# Tuning a minibinder against an archaeal iclR-type protein

The starting design is an 84-residue helical minibinder that rests its first two helices against the target, an archaeal HTH iclR-type domain-containing protein.

Target: MEETTIFREAFGDSPVIRVLDFLIEGRNLDYSLTDIAENSGIGWTTLHRIWGNLEKLKIVKHTRIIGKAKLYRLNMENDAVRKLIKVYDALLVQETEKAPKKKIIVSH

Starting design: LSKDKAERAINYVREQVAKAISTGGLVAGARLVFRLARAYGASDEEQEALHAKLQELEKADPEGAKRLLREMQRMFEEILRSLA

Predicted starting complex, target first:
């Protein structure tokens, strides 16, 4: 796991941003709330405090139940979510634009 | 994607891969390569190929990991040139 990301640097290292960072990275998968808390590096109680608002704003959605676990994912049908993902990816691309355009020979 | 931006991205990744090899941050370097390829618009097939290399790299010894990272770098360069 990375200690920080460009997304957290840009928007702050809050619980909501950590959860979004994880869900955007895994944008094609769904997860239990336990997995989300663990992989976002936040406490279970903290996740439950913020999760309701993410559902209310349709940023996340329930997908399926496996055993007793409810799984959730980023709601890719929400235009705001798709635009947030574009911002996330654009920040990554922006970091590469600091490099020179000519080839640099790097010794091994 | 302009040729100028593609060249900058290729050079950035070369610098980051060289740094990863020299510092031993091989998994972090490989994740960066994958994330950038996805951000630039690699196809689903290209993303799957890179992700498979990343998974293999996570299990490899240091020399195998370096080889796999250099392979991922070459795959990234091919992807960006095809998009430019």
């Amino acid at each position: 796991m990375e200690e920080t990301t460009i997304f957290r640097e840009a928007f702050g290292d809050s619980p909501v941003i950590r959860v979004l960072d994880f869900l955007i990275e895994g944008r094609n998968l769904d997860y239990s709330l336990t997995d989300i808390a663990e992989n976002s590096g936040i406490g279970w109680t903290t996740l439950h405090r913020i999760w309701g608002n993410l559902e209310k704003l349709k940023i996340v959605k329930h997908t399926r139940i496996i055993g007793k676990a409810k799984l959730y994912r980023l709601n890719m049908e929400n235009d705001a979510v798709r635009k947030l993902i574009k911002v996330y990816d654009a920040l990554l691309v922006q970091e590469t634009e600091k490099a020179p355009k000519k080839k640099i020979i790097v010794s091994h | 994607l302009s040729k100028d931006k593609a060249e900058r991205a290729i050079n950035y990744v070369r610098e980051q891969v060289a740094k990863a090899i020299s510092t031993g941050g091989l998994v972090a370097g490989a994740r960066l390569v994958f994330r950038l390829a996805r951000a630039y618009g690699a196809s689903d097939e290209e993303q799957e190929a890179l992700h498979a290399k990343l998974q293999e790299l996570e299990k490899a010894d240091p020399e195998g990991a370096k080889r796999l990272l250099r392979e991922m770098q070459r795959m990234f360069e091919e992807i960006l040139r095809s998009l430019a």

Binder helix 1 follows the target from Glu95 to Lys103. Helix 2 covers target Leu92, Val93 and Thr96 and reaches across to Glu25 and Arg27. All structures and binding outcomes here are computational estimates, and none has been measured.

Each variant alters the working design, meaning the best binder so far.

## 1. Y40F

Binder Tyr40, on helix 2, lies against target Val93 and hydrogen-bonds to Thr96. What happens without its hydroxyl?

Prediction: The variant is expected to bind better and becomes the working design. Phe40 packs against both target residues, suggesting that this patch favors a nonpolar ring over the hydrogen bond.

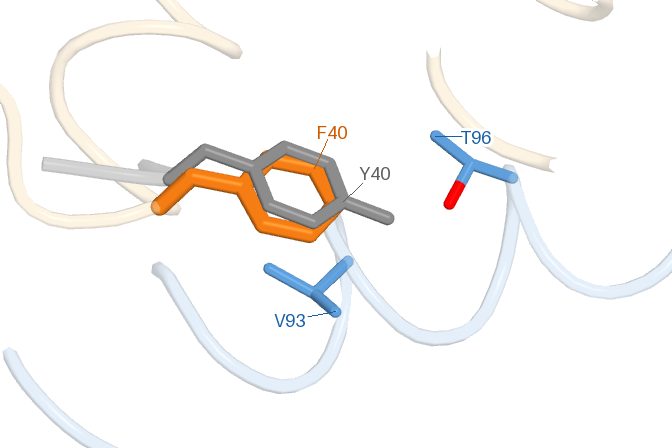
Y40F beside Val93 and Thr96, with the old side chain gray, the new one orange and target residues blue. In every panel, a dashed line is a polar contact in that particular model; the text counts only contacts that most of the models share.

## 2. N11T

On helix 1, binder Asn11 hydrogen-bonds to the backbone of target Pro100 and touches Lys102. How does threonine compare?

Prediction: The change is tolerated but not kept. Thr11 rests against target Ala99 and Pro100, perhaps offsetting the lost bond.

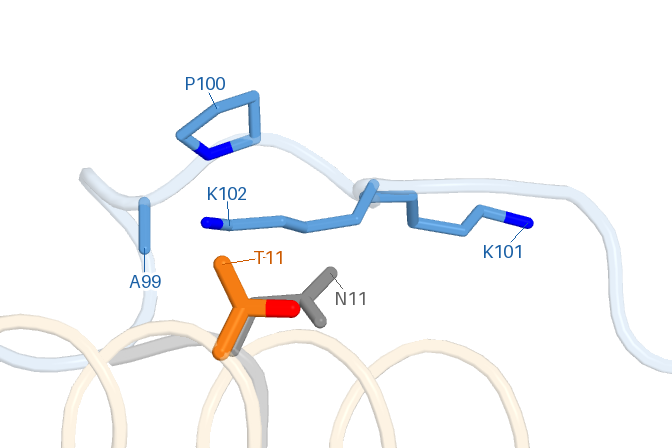
N11T with target Ala99, Pro100, Lys101 and Lys102.

## 3. R35M+R38M+A39D

On binder helix 2, Arg35 forms a salt bridge with target Glu25, Arg38 bonds to that glutamate's backbone, and Ala39 sits against target Asp89 and Leu92. What do two methionines and an aspartate do?

Prediction: They are severely damaging, leaving no reliable bound arrangement. Lost polar contacts and an acid beside target Asp89 could both contribute.

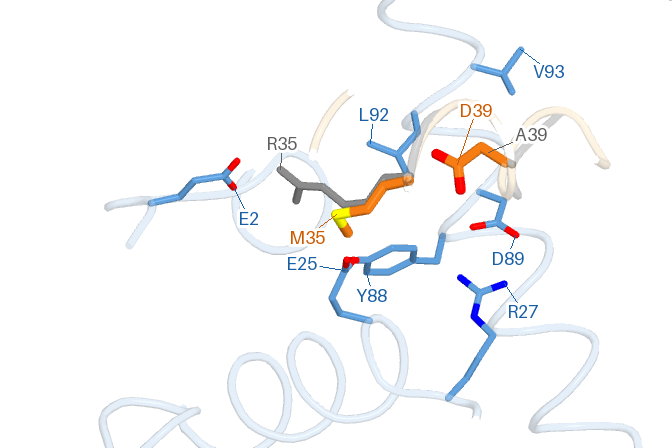
A39D and R35M overlaid on the earlier pose, near target Glu25, Asp89 and Leu92.

## 4. Y12A

Binder Tyr12, on helix 1, spans target Glu95, Thr96 and Ala99. What follows from trimming it to alanine?

Prediction: Modelled binding is far worse, and the binder cannot be placed with confidence. A methyl group probably cannot fill the space the ring leaves.

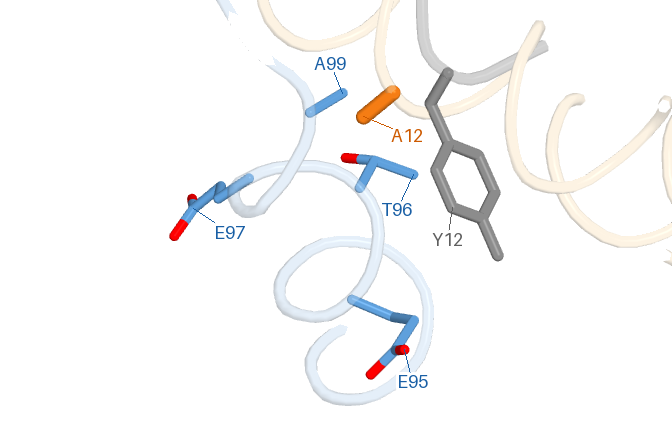
Y12A overlaid on the earlier pose, near target Glu95, Thr96 and Ala99.

## 5. R35Y

Binder Arg35 both packs and pairs its charge with target Glu25. How does tyrosine fare here?

Prediction: Computed binding is about the same, so Arg35 stays. Tyr35 still lies against target Glu25, and its packing may compensate for the salt bridge.

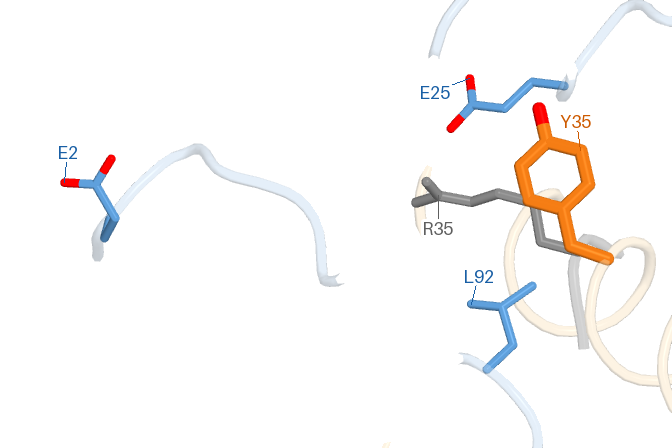
R35Y with target Glu2, Glu25 and Leu92.

## 6. R8H+R35Y+R38K

Binder Arg8, on helix 1, touches target Glu97 and Lys101 and bonds to the Ala99 backbone. Binder Arg35 and Arg38 engage target Glu25. What if all three arginines change?

Prediction: The combination is strongly damaging and yields no dependable pose. Since R35Y alone is tolerated, the backbone bonds from positions 8 and 38 may matter, though neither is isolated here.

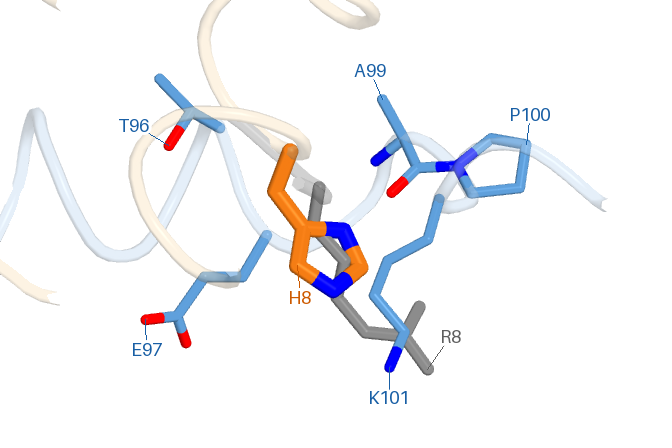
R8H with target Glu97, Ala99 and Lys101.

## 7. N11K+R35M+A39N

Binder Asn11 meets target Pro100, binder Arg35 pairs with target Glu25, and binder Ala39 faces target Asp89 and Leu92. How do lysine, methionine and asparagine compare?

Prediction: This variant is expected to bind far worse, with no convincing complex. Crowding at position 39 is one possibility, but any of the changes could contribute.

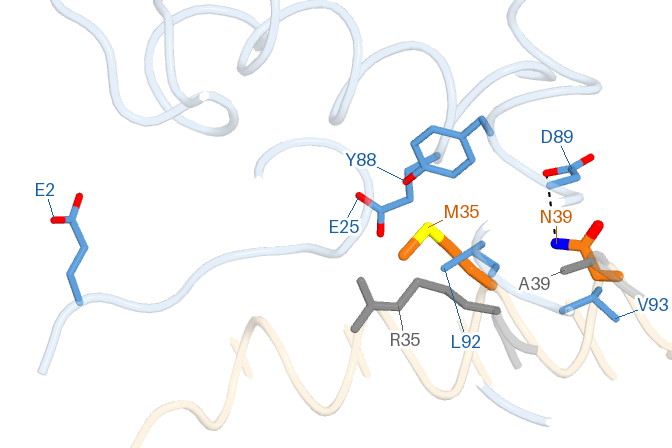
R35M and A39N with target Glu25, Asp89 and Leu92.

## 8. E15Y

Binder Glu15, on helix 1, makes no lasting target contact. Does an aromatic ring alter things?

Prediction: The change is neutral and is not adopted. Tyr15 only grazes target Val106, probably too lightly to matter.

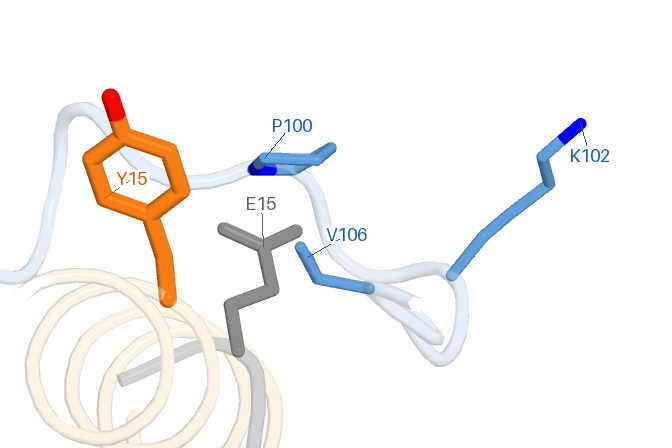
E15Y with target Pro100, Lys102 and Val106.

## 9. A9S

Binder Ala9, on helix 1, just reaches target Thr96. What does adding a hydroxyl do?

Prediction: It is damaging. Ser9 hydrogen-bonds to target Thr96, but binder Glu7 loses contact with target Lys101. The new bond may not repay the cost of taking a hydroxyl out of water.

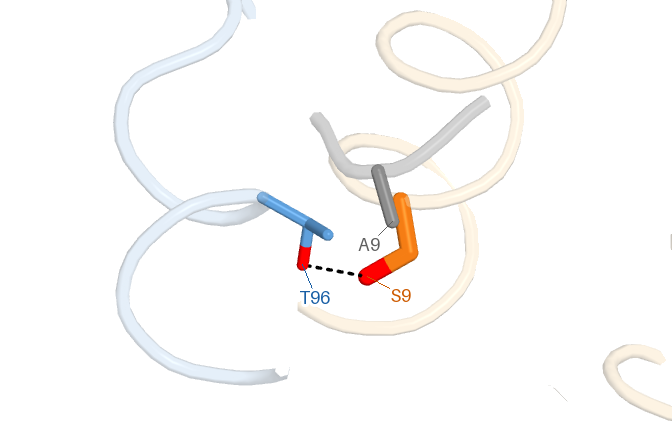
A9S beside target Thr96.

## 10. Y12N

The ring of binder Tyr12 covers target Glu95, Thr96 and Ala99. How does a short amide perform?

Prediction: The variant is modelled to bind worse. Asn12 touches only target Thr96, the binder shifts, and its Asp4, Glu7 and Arg8 lose contacts with target Lys101 or Glu97. The ring seems to help seat helix 1.

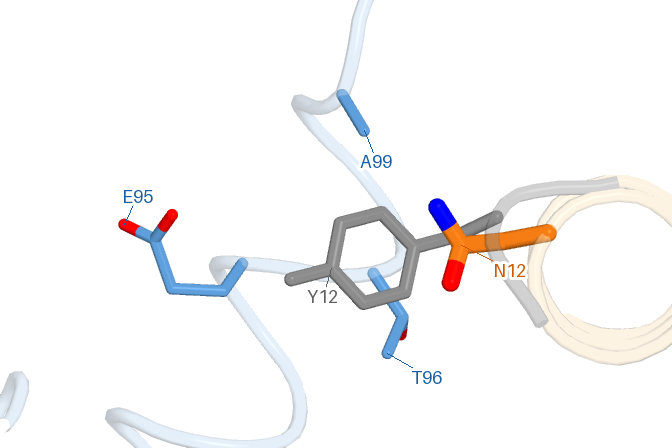
Y12N with target Glu95, Thr96 and Ala99.

## 11. R38Q

Binder Arg38 bonds to the backbone of target Glu25 and lies against target Arg27. What does glutamine do in its place?

Prediction: The change is highly advantageous and joins the working design. Gln38 keeps both contacts, so relief of repulsion between the arginines is the likely reason. Binder Arg31 gains a salt bridge to target Glu25, binder Phe34 packs there too, and binder Ala28 meets target Glu3. Binder Lys5 loses its salt bridge to target Glu97.

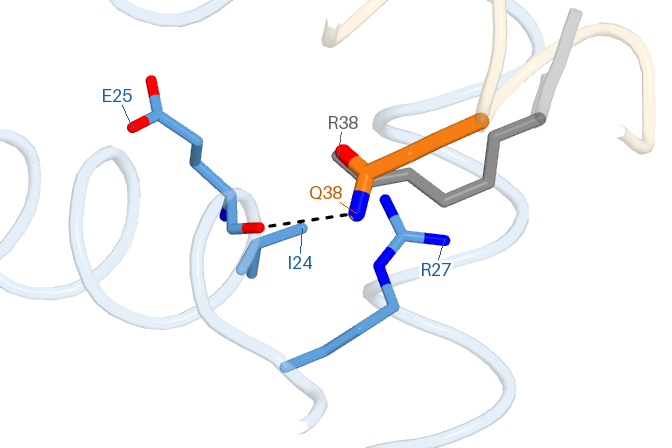
R38Q with target Ile24, Glu25 and Arg27.

## 12. F34Y

Binder Phe34, on helix 2, now rests against target Glu25. Does a ring hydroxyl matter?

Prediction: It is tolerated without benefit, and Phe34 stays. Tyr34 makes the same contact, suggesting that the shared ring does the work.

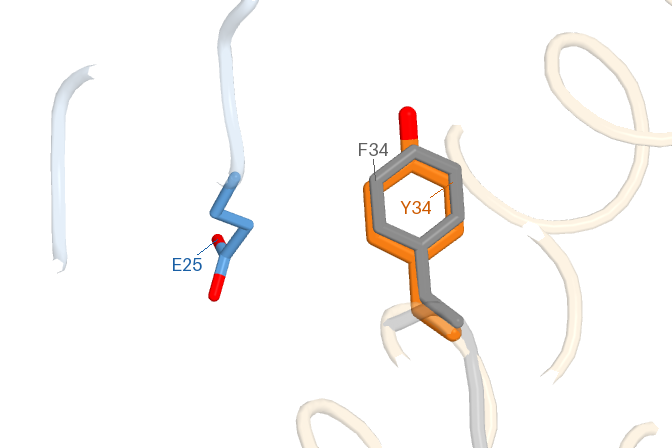
F34Y beside target Glu25.

## 13. Q38E+A39H+L54H

Binder Gln38 contacts target Glu25 and Arg27, and binder Ala39 meets target Asp89 and Leu92. Leu54, on binder helix 3, brushes target Glu25. What do a glutamate and two histidines bring?

Prediction: Computed binding is much worse, and no trustworthy pose emerges. Histidine may be too bulky at position 39, although the effects cannot be separated.

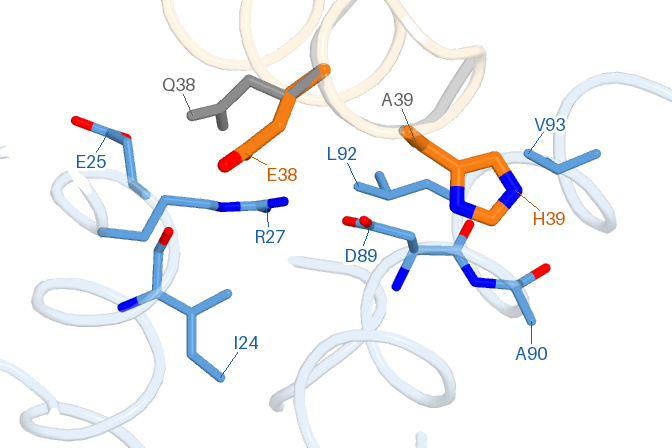
A39H and Q38E overlaid on the earlier pose, near target Glu25, Arg27, Asp89 and Leu92.

## 14. H51E

Binder His51, on helix 3, lightly touches target Leu29. How does glutamate fare?

Prediction: The change is damaging. Glu51 touches the same leucine just as lightly, so the contacts do not explain the loss.

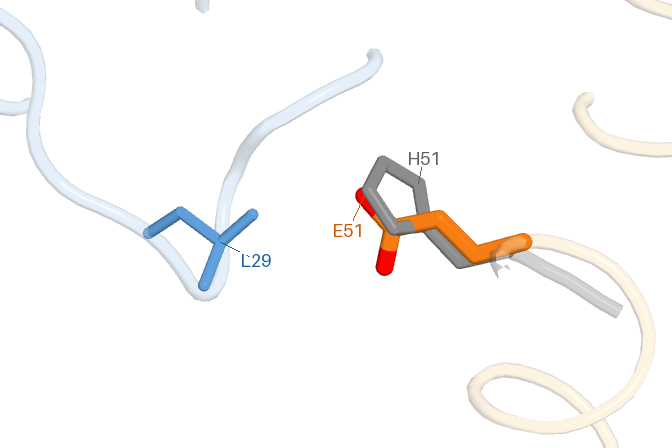
H51E beside target Leu29.

## 15. A9R+R35E+F40S

Binder Ala9 and Phe40 flank target Thr96, with the ring also on target Val93. Binder Arg35 now pairs with target Asp21 and Glu25 and hydrogen-bonds to Tyr88. What follows from replacing all three?

Prediction: Far worse binding is expected, with the binder's placement uncertain. Crowding at position 9, an acid facing acids at 35 and lost packing at 40 are all plausible causes.

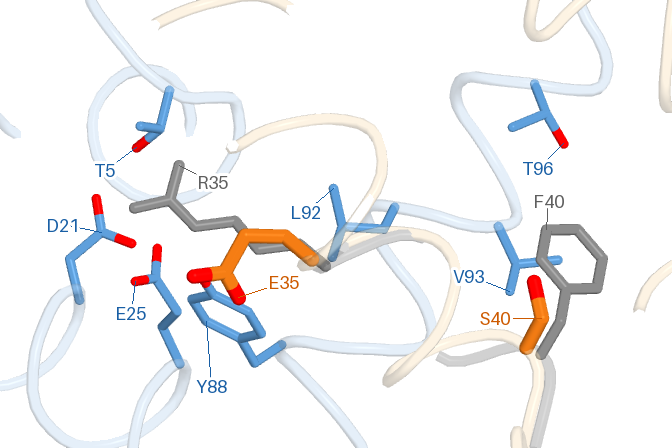
R35E and F40S overlaid on the earlier pose, near target Asp21, Glu25, Val93 and Thr96.

## 16. G25N

Gly25, in a binder loop, makes glancing contact with target Glu3. What does an amide side chain do?

Prediction: Modelled binding is essentially unchanged, so glycine stays. Asn25 hydrogen-bonds to target Glu3, perhaps merely replacing bonds to water.

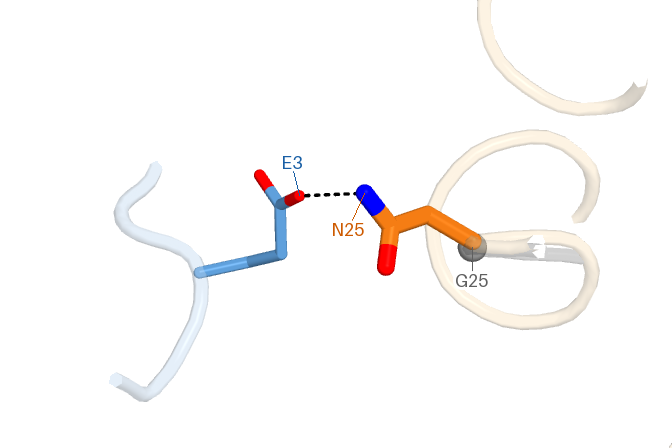
G25N beside target Glu3.

## 17. G25N+E58K+D61G

Binder Gly25 skims target Glu3, while binder Glu58 on helix 3 and Asp61 in a loop lack consistent target contacts. What if they change together?

Prediction: The combination is advantageous, and all three changes are carried forward. Asn25 grazes target Glu3, Lys58 grazes target Asn39, and Gly61 finds no stable partner. These contacts do not explain the gain, though a less negative binder may suit the target's acidic patches.

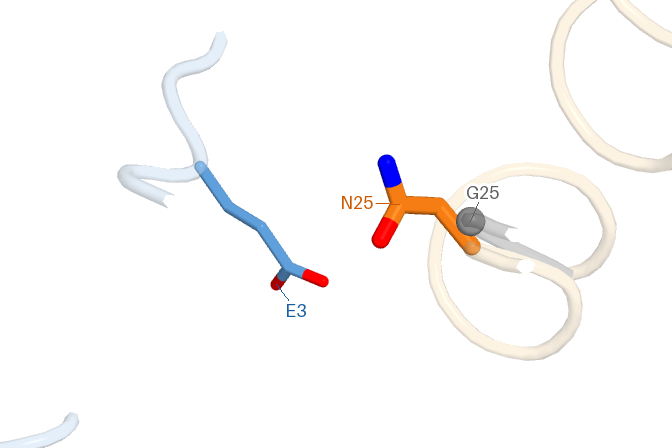
G25N, from the combined variant, beside target Glu3.

## 18. Q38E

Binder Gln38 bonds to the backbone of target Glu25 and leans on target Arg27. How does glutamate alone compare?

Prediction: It is tolerated but not kept. Glu38 trades the backbone bond for a salt bridge with target Arg27, apparently an even exchange. Avoiding positive charge here seems to matter more than adding negative charge.

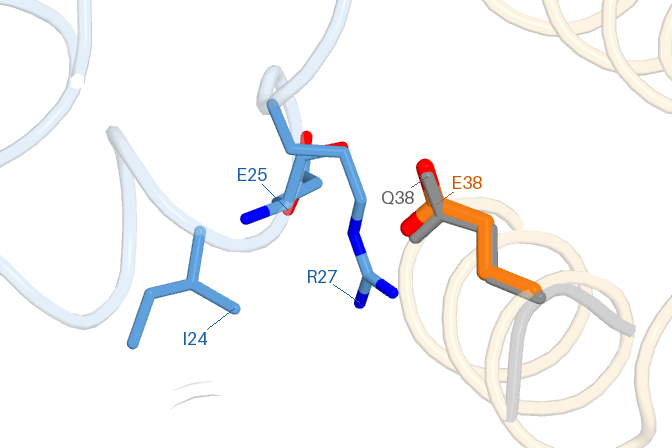
Q38E with target Ile24, Glu25 and Arg27.

## What this target wants from a binder

The best design carries G25N+R38Q+Y40F+E58K+D61G and is predicted to bind far better than the start, with a confidently modelled interface.

Final design: LSKDKAERAINYVREQVAKAISTGNLVAGARLVFRLAQAFGASDEEQEALHAKLQELKKAGPEGAKRLLREMQRMFEEILRSLA

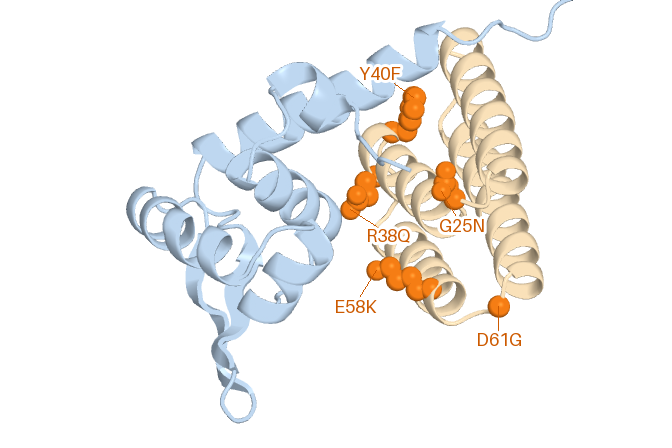
The final complex, with the target pale blue, the binder pale orange and changed side chains as orange spheres.

Along the target helix from Asp89 to Thr96, the predictions favor close, largely nonpolar packing. The binder supplies a large ring at position 12, phenylalanine at 40, leucine at 36 and alanines at 9 and 39. Beyond it, binder Asp4 pairs with target Lys101, while binder Arg8 and Asn11 bond to the target backbone.

Around target Asp21, Glu25 and Arg27, the predictions favor locally matched charges. Binder Arg31 and Arg35 meet the acids, supported by a ring at position 34, while position 38 suits glutamine or glutamate.

The predictions argue against shrinking binder Tyr12 and against serine at 9, arginine at 38 or glutamate at 51. Enlarging Ala39 also looks risky, although that evidence comes only from combined changes. A new hydrogen bond or salt bridge does not by itself ensure better predicted binding.